A nanobody against the helical face of a MerR-type domain

The surface covered by this nanobody was mostly helical, with a short loop alongside. It offered a patch of nonpolar side chains bordered by arginines and acidic residues. The target was an HTH merR-type domain-containing protein, possibly represented here by just one domain.

Target sequence: MTLGREVEGVIWMTVREAAAFTGRRVDTIYSWERRGLLTDPRRDEHGRRIYRQQQIADVEFAVRERAKRILNRQAA

Starting nanobody: QVQLQESGGGLVQAGGSLRLSCAASGGDMDLYIFGWFRQAPGKEREFVAASSDILGKTYYADSVRGRFTISRDNAKNTVYLEMNSLKPEDTAVYYCAAVIVSYNLGRRASDYRFWGQGTQVTVSS

Predicted structure:
């Protein structure tokens, strides 16, 4: 039902929640962290990194659009 | 984390040309919108140009349209601003900025996440 937590009107997600939200593997979200695509994490009450949902959505959108461009070039 | 470093600023006479460069660190530069902004003394930071490779979109401020060209070389992780027909009112510190691409390509400074330190451009009459 609900992924992440709301803080002052903003939804924040752990890496695992981001994977569920995007339908990506957890390893994919970790790779986004290593590549610098995710920034400005906060820590939750258990010390886990959390990111704004909108940042997660923006990165997923960007990588999906890149993949579409690659497939379109190959199909042409 | 994306880090940006501008270069290519300097002193040039009115009517002259300069090309600014913005070296970006890290991979996946095609996933970013890059923008150029400028700030003259005593004024607010002003949008100049923006480019998104993935969305194929380019925007220019009206004051520079036809004179400035934004471009990028993804192999070199570098974004350029070619400035022609320079005027004294183009005098400013020029900043490179970046943010992950979205449908709503922002032309406001508040839309951008990563910023360079700036390079001075001075156009003498």
């Amino acid at each position: 039902m609900t992924l992440g937590r709301e803080v002052e009107g903003v939804i924040w997600m752990t890496v695992r929640e981001a994977a569920a939200f995007t339908g990506r593997r957890v390893d994919t979200i970790y790779s986004w962290e290593r590549r610098g695509l995710l920034t400005d994490p906060r820590r939750d009450e258990h010390g886990r990194r959390i990111y704004r949902q909108q940042q997660i959505a923006d990165v997923e959108f960007a990588v999906r659009e890149r993949a579409k461009r690659i497939l379109n070039r190959q199909a042409a | 984390q994306v880090q940006l470093q501008e270069s290519g600023g300097g002193l040039v006479q009115a009517g002259g040309s300069l090309r600014l460069s913005c070296a970006a660190s890290g991979g996946d530069m095609d996933l970013y919108i890059f923008g150029w902004f400028r700030q003259a003394p005593g004024k607010e930071r002003e949008f100049v140009a923006a480019s998104s490779d993935i969305l194929g979109k380019t925007y220019y401020a009206d004051s520079v349209r036809g004179r400035f060209t934004i471009s990028r070389d993804n192999a070199k992780n570098t974004v350029y601003l070619e400035m022609n027909s320079l005027k004294p009112e183009d005098t400013a510190v020029y900043y490179c900025a970046a943010v992950i691409v979205s449908y709503n390509l922002g032309r406001r400074a508040s839309d951008y996440r990563f910023w360079g330190q700036g390079t001075q451009v001075t156009v003498s009459s």

Residues are numbered sequentially along each chain, without an antibody numbering scheme. Every structure and binding outcome here was computed, and nothing was measured.

At the start, the binder's CDR1 loop set D28 against target R35 and R66, D30 against R66, and L31 on target L37, A62, V63 and R66. CDR2 met target E65, R66 and R69, while CDR3 reached target D40, D58, F61 and A62. Each mutant was built on and compared with the template, meaning the best design up to that point.

Where D53E and V101T were made, predicted affinity climbed. In CDR2, D53 had formed a backbone hydrogen bond with target R69, whereas the longer E53 lay against that arginine and made a salt bridge. In CDR3, V101 had rested on target A62, which T101 only grazed, but binder I54 and I100 now packed there and L55 met target F61. Either the charge pair or the repacking could have helped. This mutant became the template.

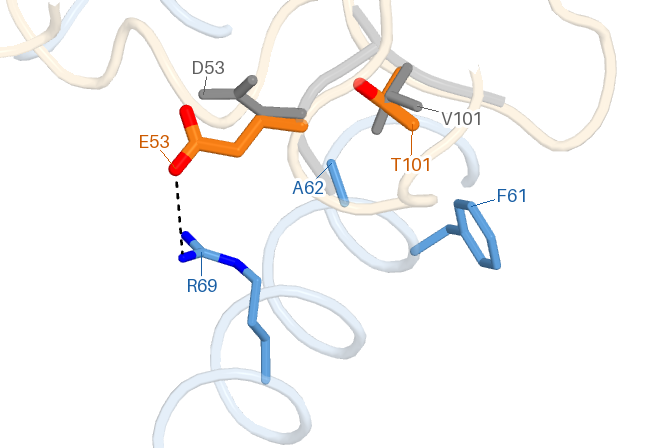
V101T and D53E near target F61, A62 and R69, with old side chains gray, new ones orange and target residues blue. The close-ups each come from a single predicted structure, whose polar contacts are dashed; the discussion ignores those that don't recur across predictions.

With D28E, Y103P and N104R, the modelled binder held the target more firmly. E28 kept the salt bridges to target R35 and R66, and P103 sat on target F61 as the tyrosine had. N104 had lacked a steady partner, but R104 lay against target Q54 and paired with D58. That new bridge is a plausible source of the gain, though it was not tested alone. All three swaps were carried forward.

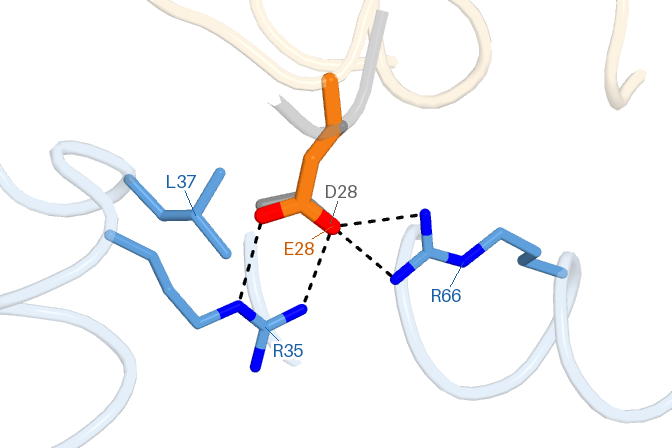
D28E beside target R35, L37 and R66.

Given L31W, I54M and L105R, the binder was expected to bind far worse. W31 added target V63 to the leucine's partners, M54 spread onto target A62 and R69, and R105 in CDR3 bridged to target D58. Meanwhile binder E28 lost its bridge to R35 and I100 left D58. The larger side chains may have won their contacts by displacing well-placed neighbours. The template was kept.

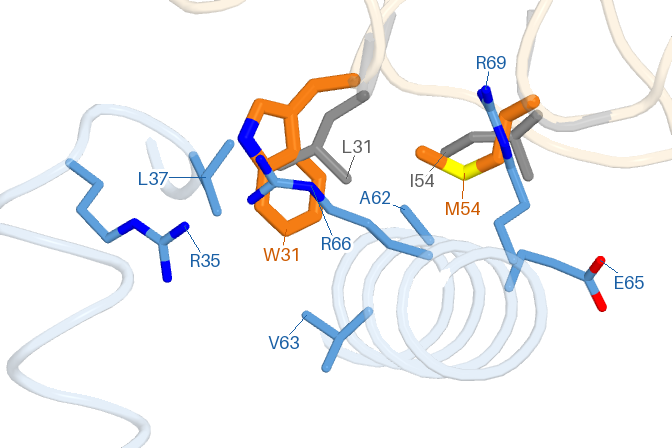
L31W and I54M among target R35, L37, A62, V63, E65, R66 and R69.

The predicted change in binding for D30E, I54M and R104F was a large decrease. In the template, D30 bridged to target R66, I54 lay on E65 and R66, and R104 bridged to D58. The mutant could not be placed reliably, so its contacts are unknown, although phenylalanine cannot supply the charge that suited D58.

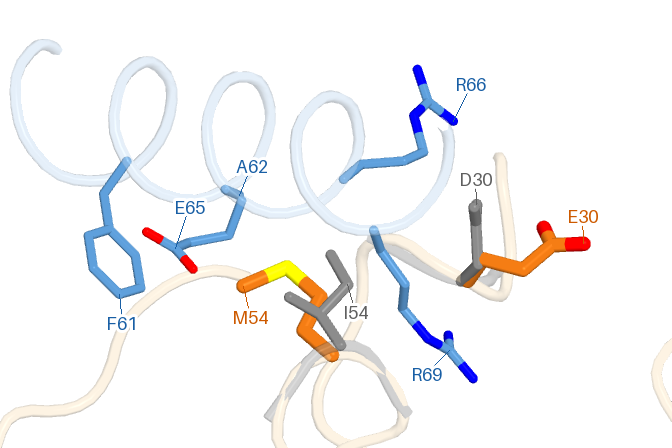
I54M and D30E, laid onto the template's pose, near target F61, A62, E65, R66 and R69.

Next came I54L, G56D and G106A, and predicted affinity improved. L54 kept the isoleucine's contacts with target E65 and R66 and also reached A62, perhaps because leucine branches farther from the backbone. Positions 56 and 106 had no steady target contact before or after, though replacing glycines can stiffen loops. Binder L55 gained target E65, S102 gained D58 and E28 packed against R66, while E53 lost its salt bridge to R69. This became the new template.

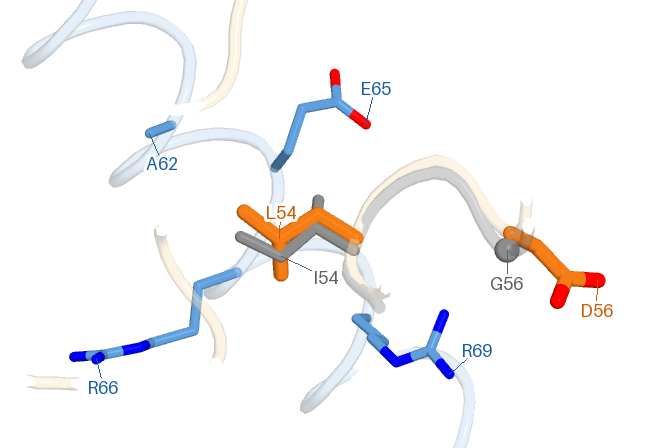
I54L and G56D with target A62, E65, R66 and R69.

Modelled binding after L31R and F114L deteriorated sharply, and no dependable pose emerged. L31 had nestled against target L37, A62 and R66, and F114 in CDR3 had rested on target T39. An arginine at 31 would bring positive charge to a greasy patch flanked by target arginines, a likely mismatch. The template stayed.

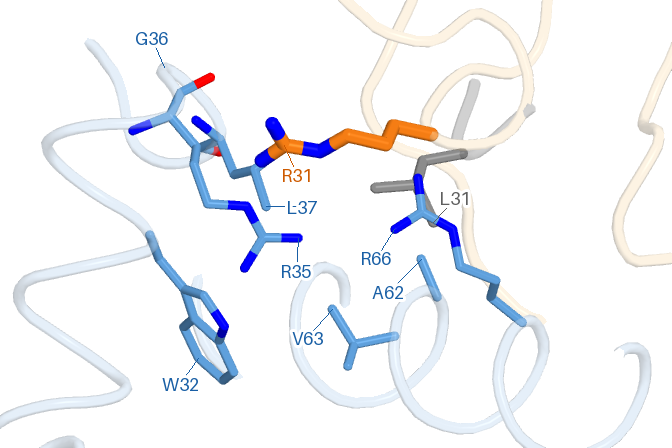
L31R, laid onto the template's pose, near target W32, R35, G36, L37, A62, V63 and R66.

Where L31V, P103L and R104H were made, computed affinity fell steeply. The shorter V31 retained target A62 but lost L37 and R66. L103 no longer met target F61, and H104 gave up both Q54 and the bridge to D58. With CDR1 and CDR3 losing contacts together, no single swap can take the blame.

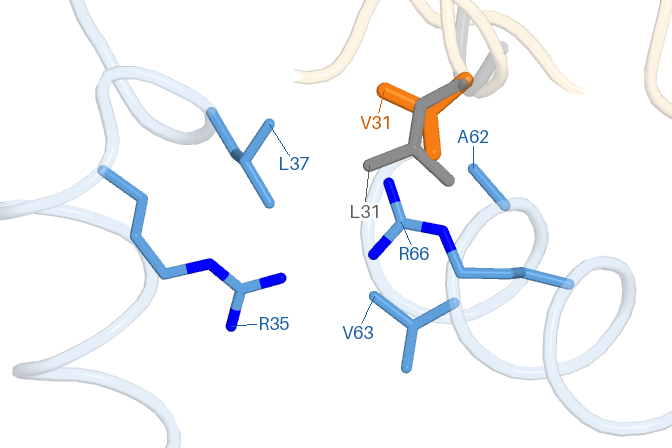
L31V facing target R35, L37, A62, V63 and R66.

With L54Y and L55F, the binder was predicted to hold the target less firmly. Y54 shifted from target A62 and R66 toward F61, keeping E65, while F55 lost the leucine's contacts with F61 and E65. Binder E53 also lost its backbone hydrogen bond with R69. The pair of rings seemed to fit this helix less well than the leucines, which were retained.

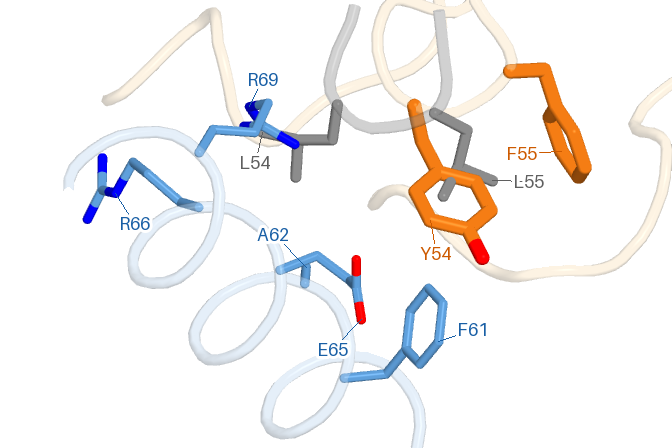
L54Y and L55F alongside target F61, A62, E65, R66 and R69.

Given Y32W, S102D and R113Y, the binder was expected to bind much more weakly. Position 32 in CDR1 only brushed target G36 and L37 with either ring. R113 had hydrogen-bonded to target T39 and bridged to D40, but Y113 merely skimmed T39. D102 barely met target D58, where the serine had packed, possibly because like charges repel. New hydrogen bonds from binder L54 and T101 did not compensate.

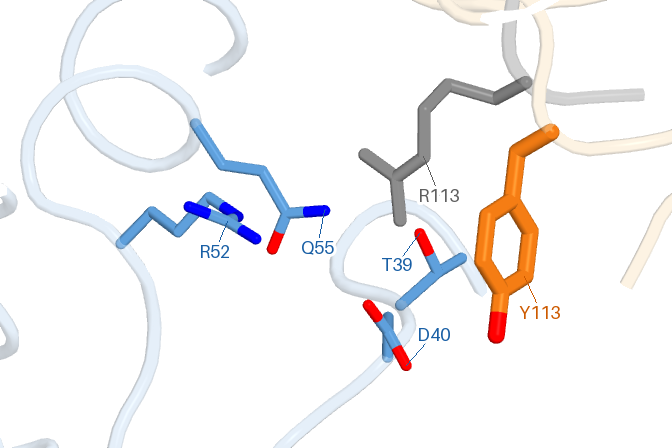
R113Y near target T39, D40, R52 and Q55.

For L31Y, L55G and P103I, the predicted change was a large loss of binding. Y31 kept the leucine's partners, added target V63 and hydrogen-bonded to R35, yet binder E28 lost its bridge to R66. Neither G55 nor I103 held a steady contact, so both positions let go of target F61. A better-connected residue at 31 evidently did not ensure a better interface.

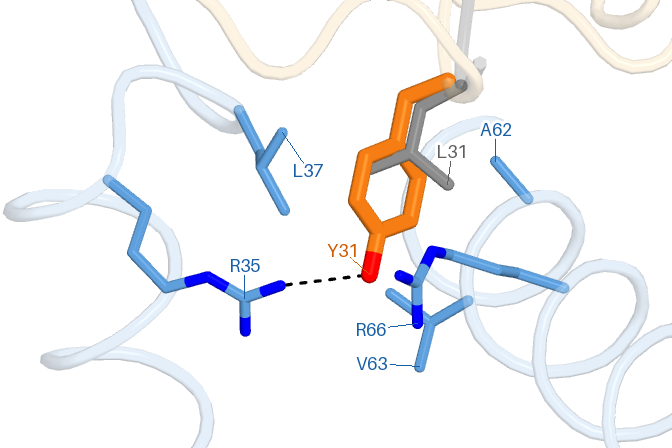
L31Y among target R35, L37, A62, V63 and R66.

Another mutant combined L31Q, T101I and R104T. Predicted affinity worsened greatly, and its placement was too uncertain to read contacts from. T101 had only grazed the target, but the other swaps put a polar amide where leucine had met target L37 and A62 and removed the charge that paired with D58. Either could have been costly.

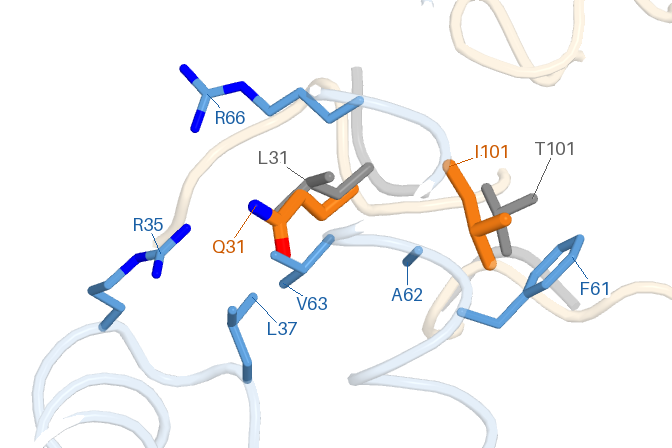
L31Q and T101I with target R35, L37, F61, A62, V63 and R66.

Computed binding after Y32I and L54E deteriorated severely, again without a trustworthy pose. Y32 had touched the target only lightly, though it may have supported its own loop. L54 had covered target A62, E65 and R66, and a glutamate there would offer less nonpolar surface and could be repelled by E65.

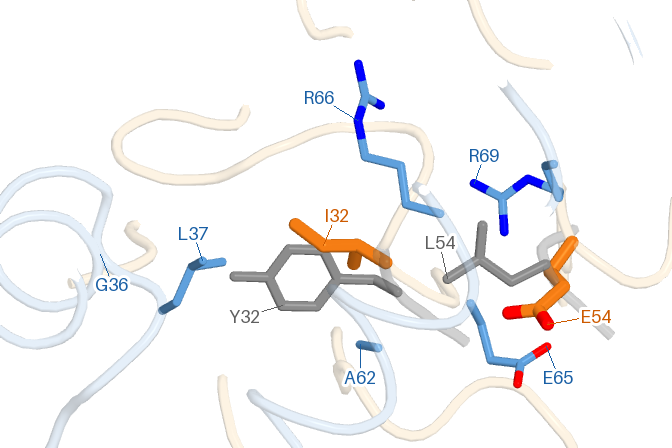
L54E and Y32I near target G36, L37, A62, E65, R66 and R69.

Where E28P and L31V were made, predicted affinity dropped a long way. P28 rested on target L37 but could not replace the glutamate's bridges to R35 and R66. V31 kept only R66, losing L37 and A62. As in the earlier valine mutant, the shorter side chain seemed unable to span the patch.

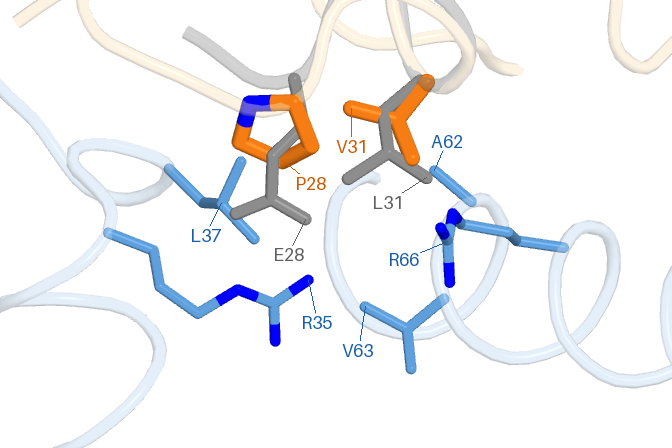
L31V and E28P beside target R35, L37, A62, V63 and R66.

With D30M, L54M and R113K, the modelled binder held the target far less firmly. M30 traded the salt bridge to target R66 for packing on R66 and R69. M54 kept the leucine's partners. K113 preserved the bridge to target D40 but lost the hydrogen bond to T39, suggesting that arginine's broad head offered more than charge. The swaps' separate costs remain unknown.

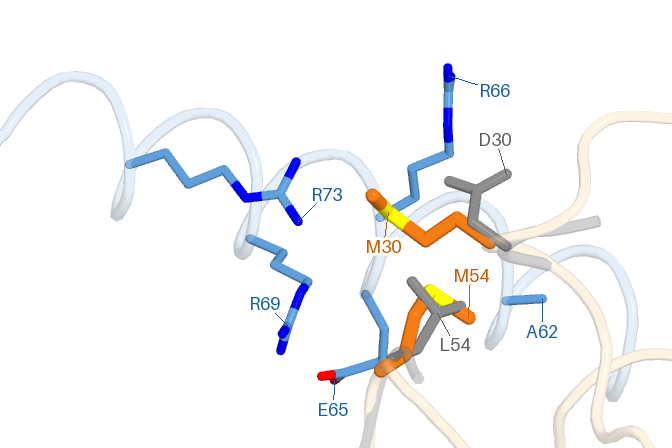
L54M and D30M with target A62, E65, R66, R69 and R73.

Given T101L, S102K and P103I, the binder was expected to bind worse. L101 went from light contact to packing on target F61, A62 and E65, K102 bridged to D58, and I103 stayed on F61. However, binder L54 lost A62, L55 lost F61 and R104 lost its bridge to D58. The newcomers seem mainly to have taken over sites already served, and the template was unchanged.

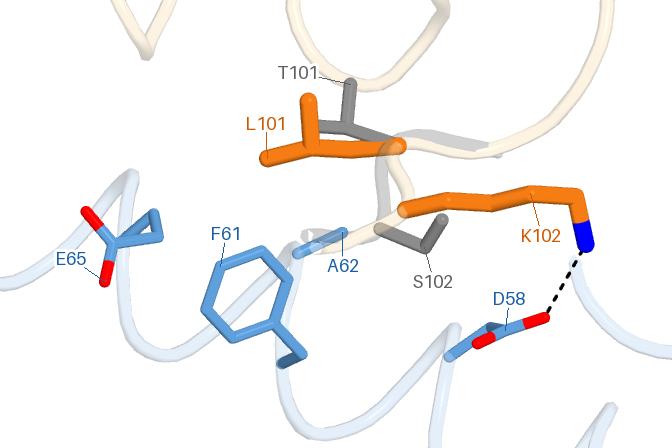
T101L and S102K against target D58, F61, A62 and E65.

The computed effect of T101I, S102W and R113S was a large decrease in binding. I101 only brushed the target, as threonine had. W102 left target D58 for F61, A62 and E65, and binder L55 lost F61 and E65, perhaps crowded out. The small S113 gave up the arginine's bonds to target T39 and D40.

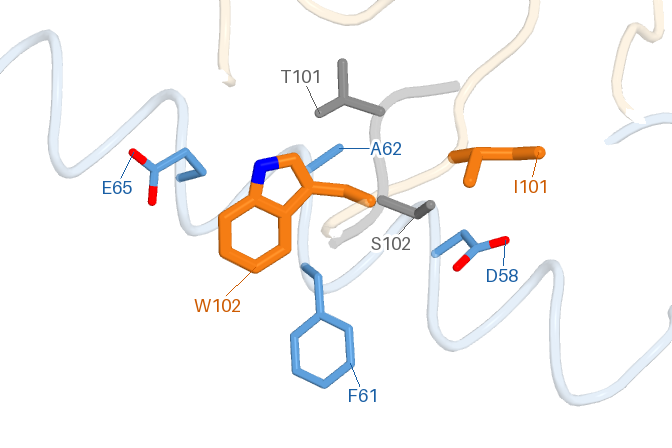
S102W and T101I near target D58, F61, A62 and E65.

Then came L31K, L54I and I100Y. Predicted affinity was far worse, and the binder found no reliable placement. L31 and L54 had both packed on target A62 and R66, and I100 on D58, V59 and A62. Isoleucine at 54 had been tolerated in earlier templates, so the charge at 31 or the bulk at 100 is the likelier cause.

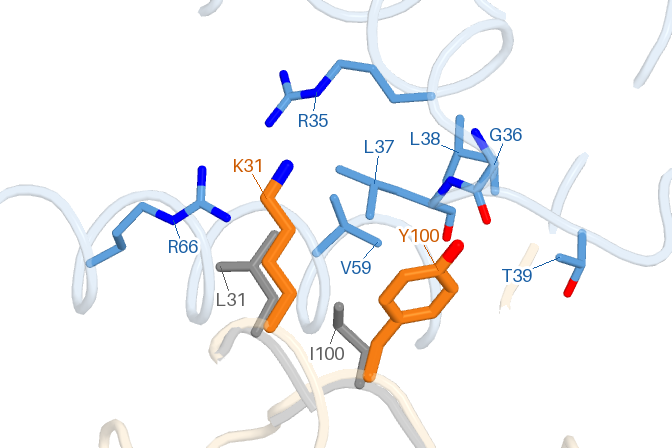
I100Y and L31K, laid onto the template's pose, near target R35, G36, L37, L38, T39, V59 and R66.

Modelled binding after L55G, I100F and R113L deteriorated greatly. F100 kept the isoleucine's partners and added target L37. G55, however, lost target F61 and E65, and L113 lost T39 and D40, while binder L54 slid from A62 and E65 toward R69. Those losses probably outweighed anything the ring offered, and the template stood.

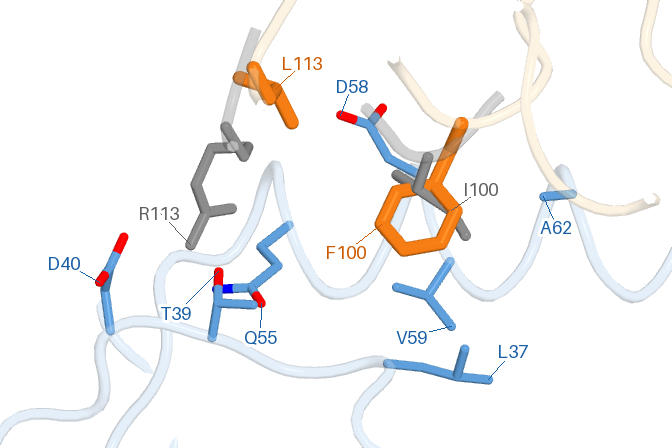
I100F and R113L with target L37, T39, D40, Q55, D58, V59 and A62.

The best design overall carried D28E, D53E, I54L, G56D, V101T, Y103P, N104R and G106A. It was predicted to bind far better than the starting nanobody, with a confidently modelled interface.

Final nanobody: QVQLQESGGGLVQAGGSLRLSCAASGGEMDLYIFGWFRQAPGKEREFVAASSELLDKTYYADSVRGRFTISRDNAKNTVYLEMNSLKPEDTAVYYCAAVITSPRLARRASDYRFWGQGTQVTVSS

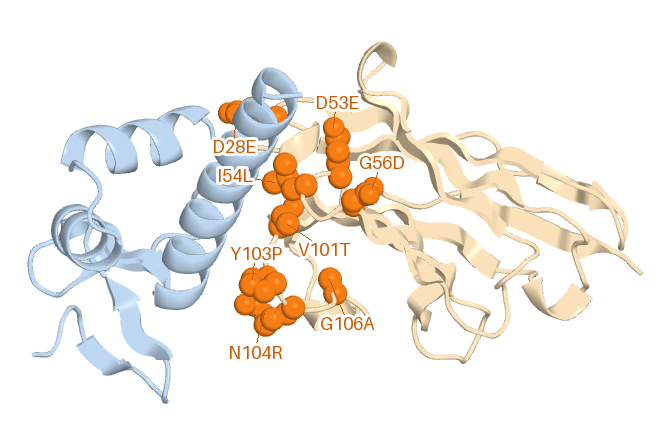
The final complex, with the target pale blue, the binder pale orange and side chains that differ from the start as orange spheres.

Because swaps always came in groups, the lessons are patterns and do not prove any one residue's role. At the centre, the predictions favored medium-sized aliphatic side chains: binder L31, L54 and I100 around target A62, with L31 also reaching L37, and L55 joining P103 on target F61. Every mutant that replaced L31 fared far worse, whether the substitute was larger, smaller, polar or charged.

Around that centre, the predictions favored complementary charges: acidic binder residues at 28 and 30 for target R35 and R66, R104 for target D58, and R113 for target D40 and T39. They disfavored designs that gave up these pairings, stripped the side chain from 55, or added bulky rings to the central patch. Binder positions 101 and 102 did best as small threonine and serine, since larger residues there tended to gain contacts only as their neighbours lost them.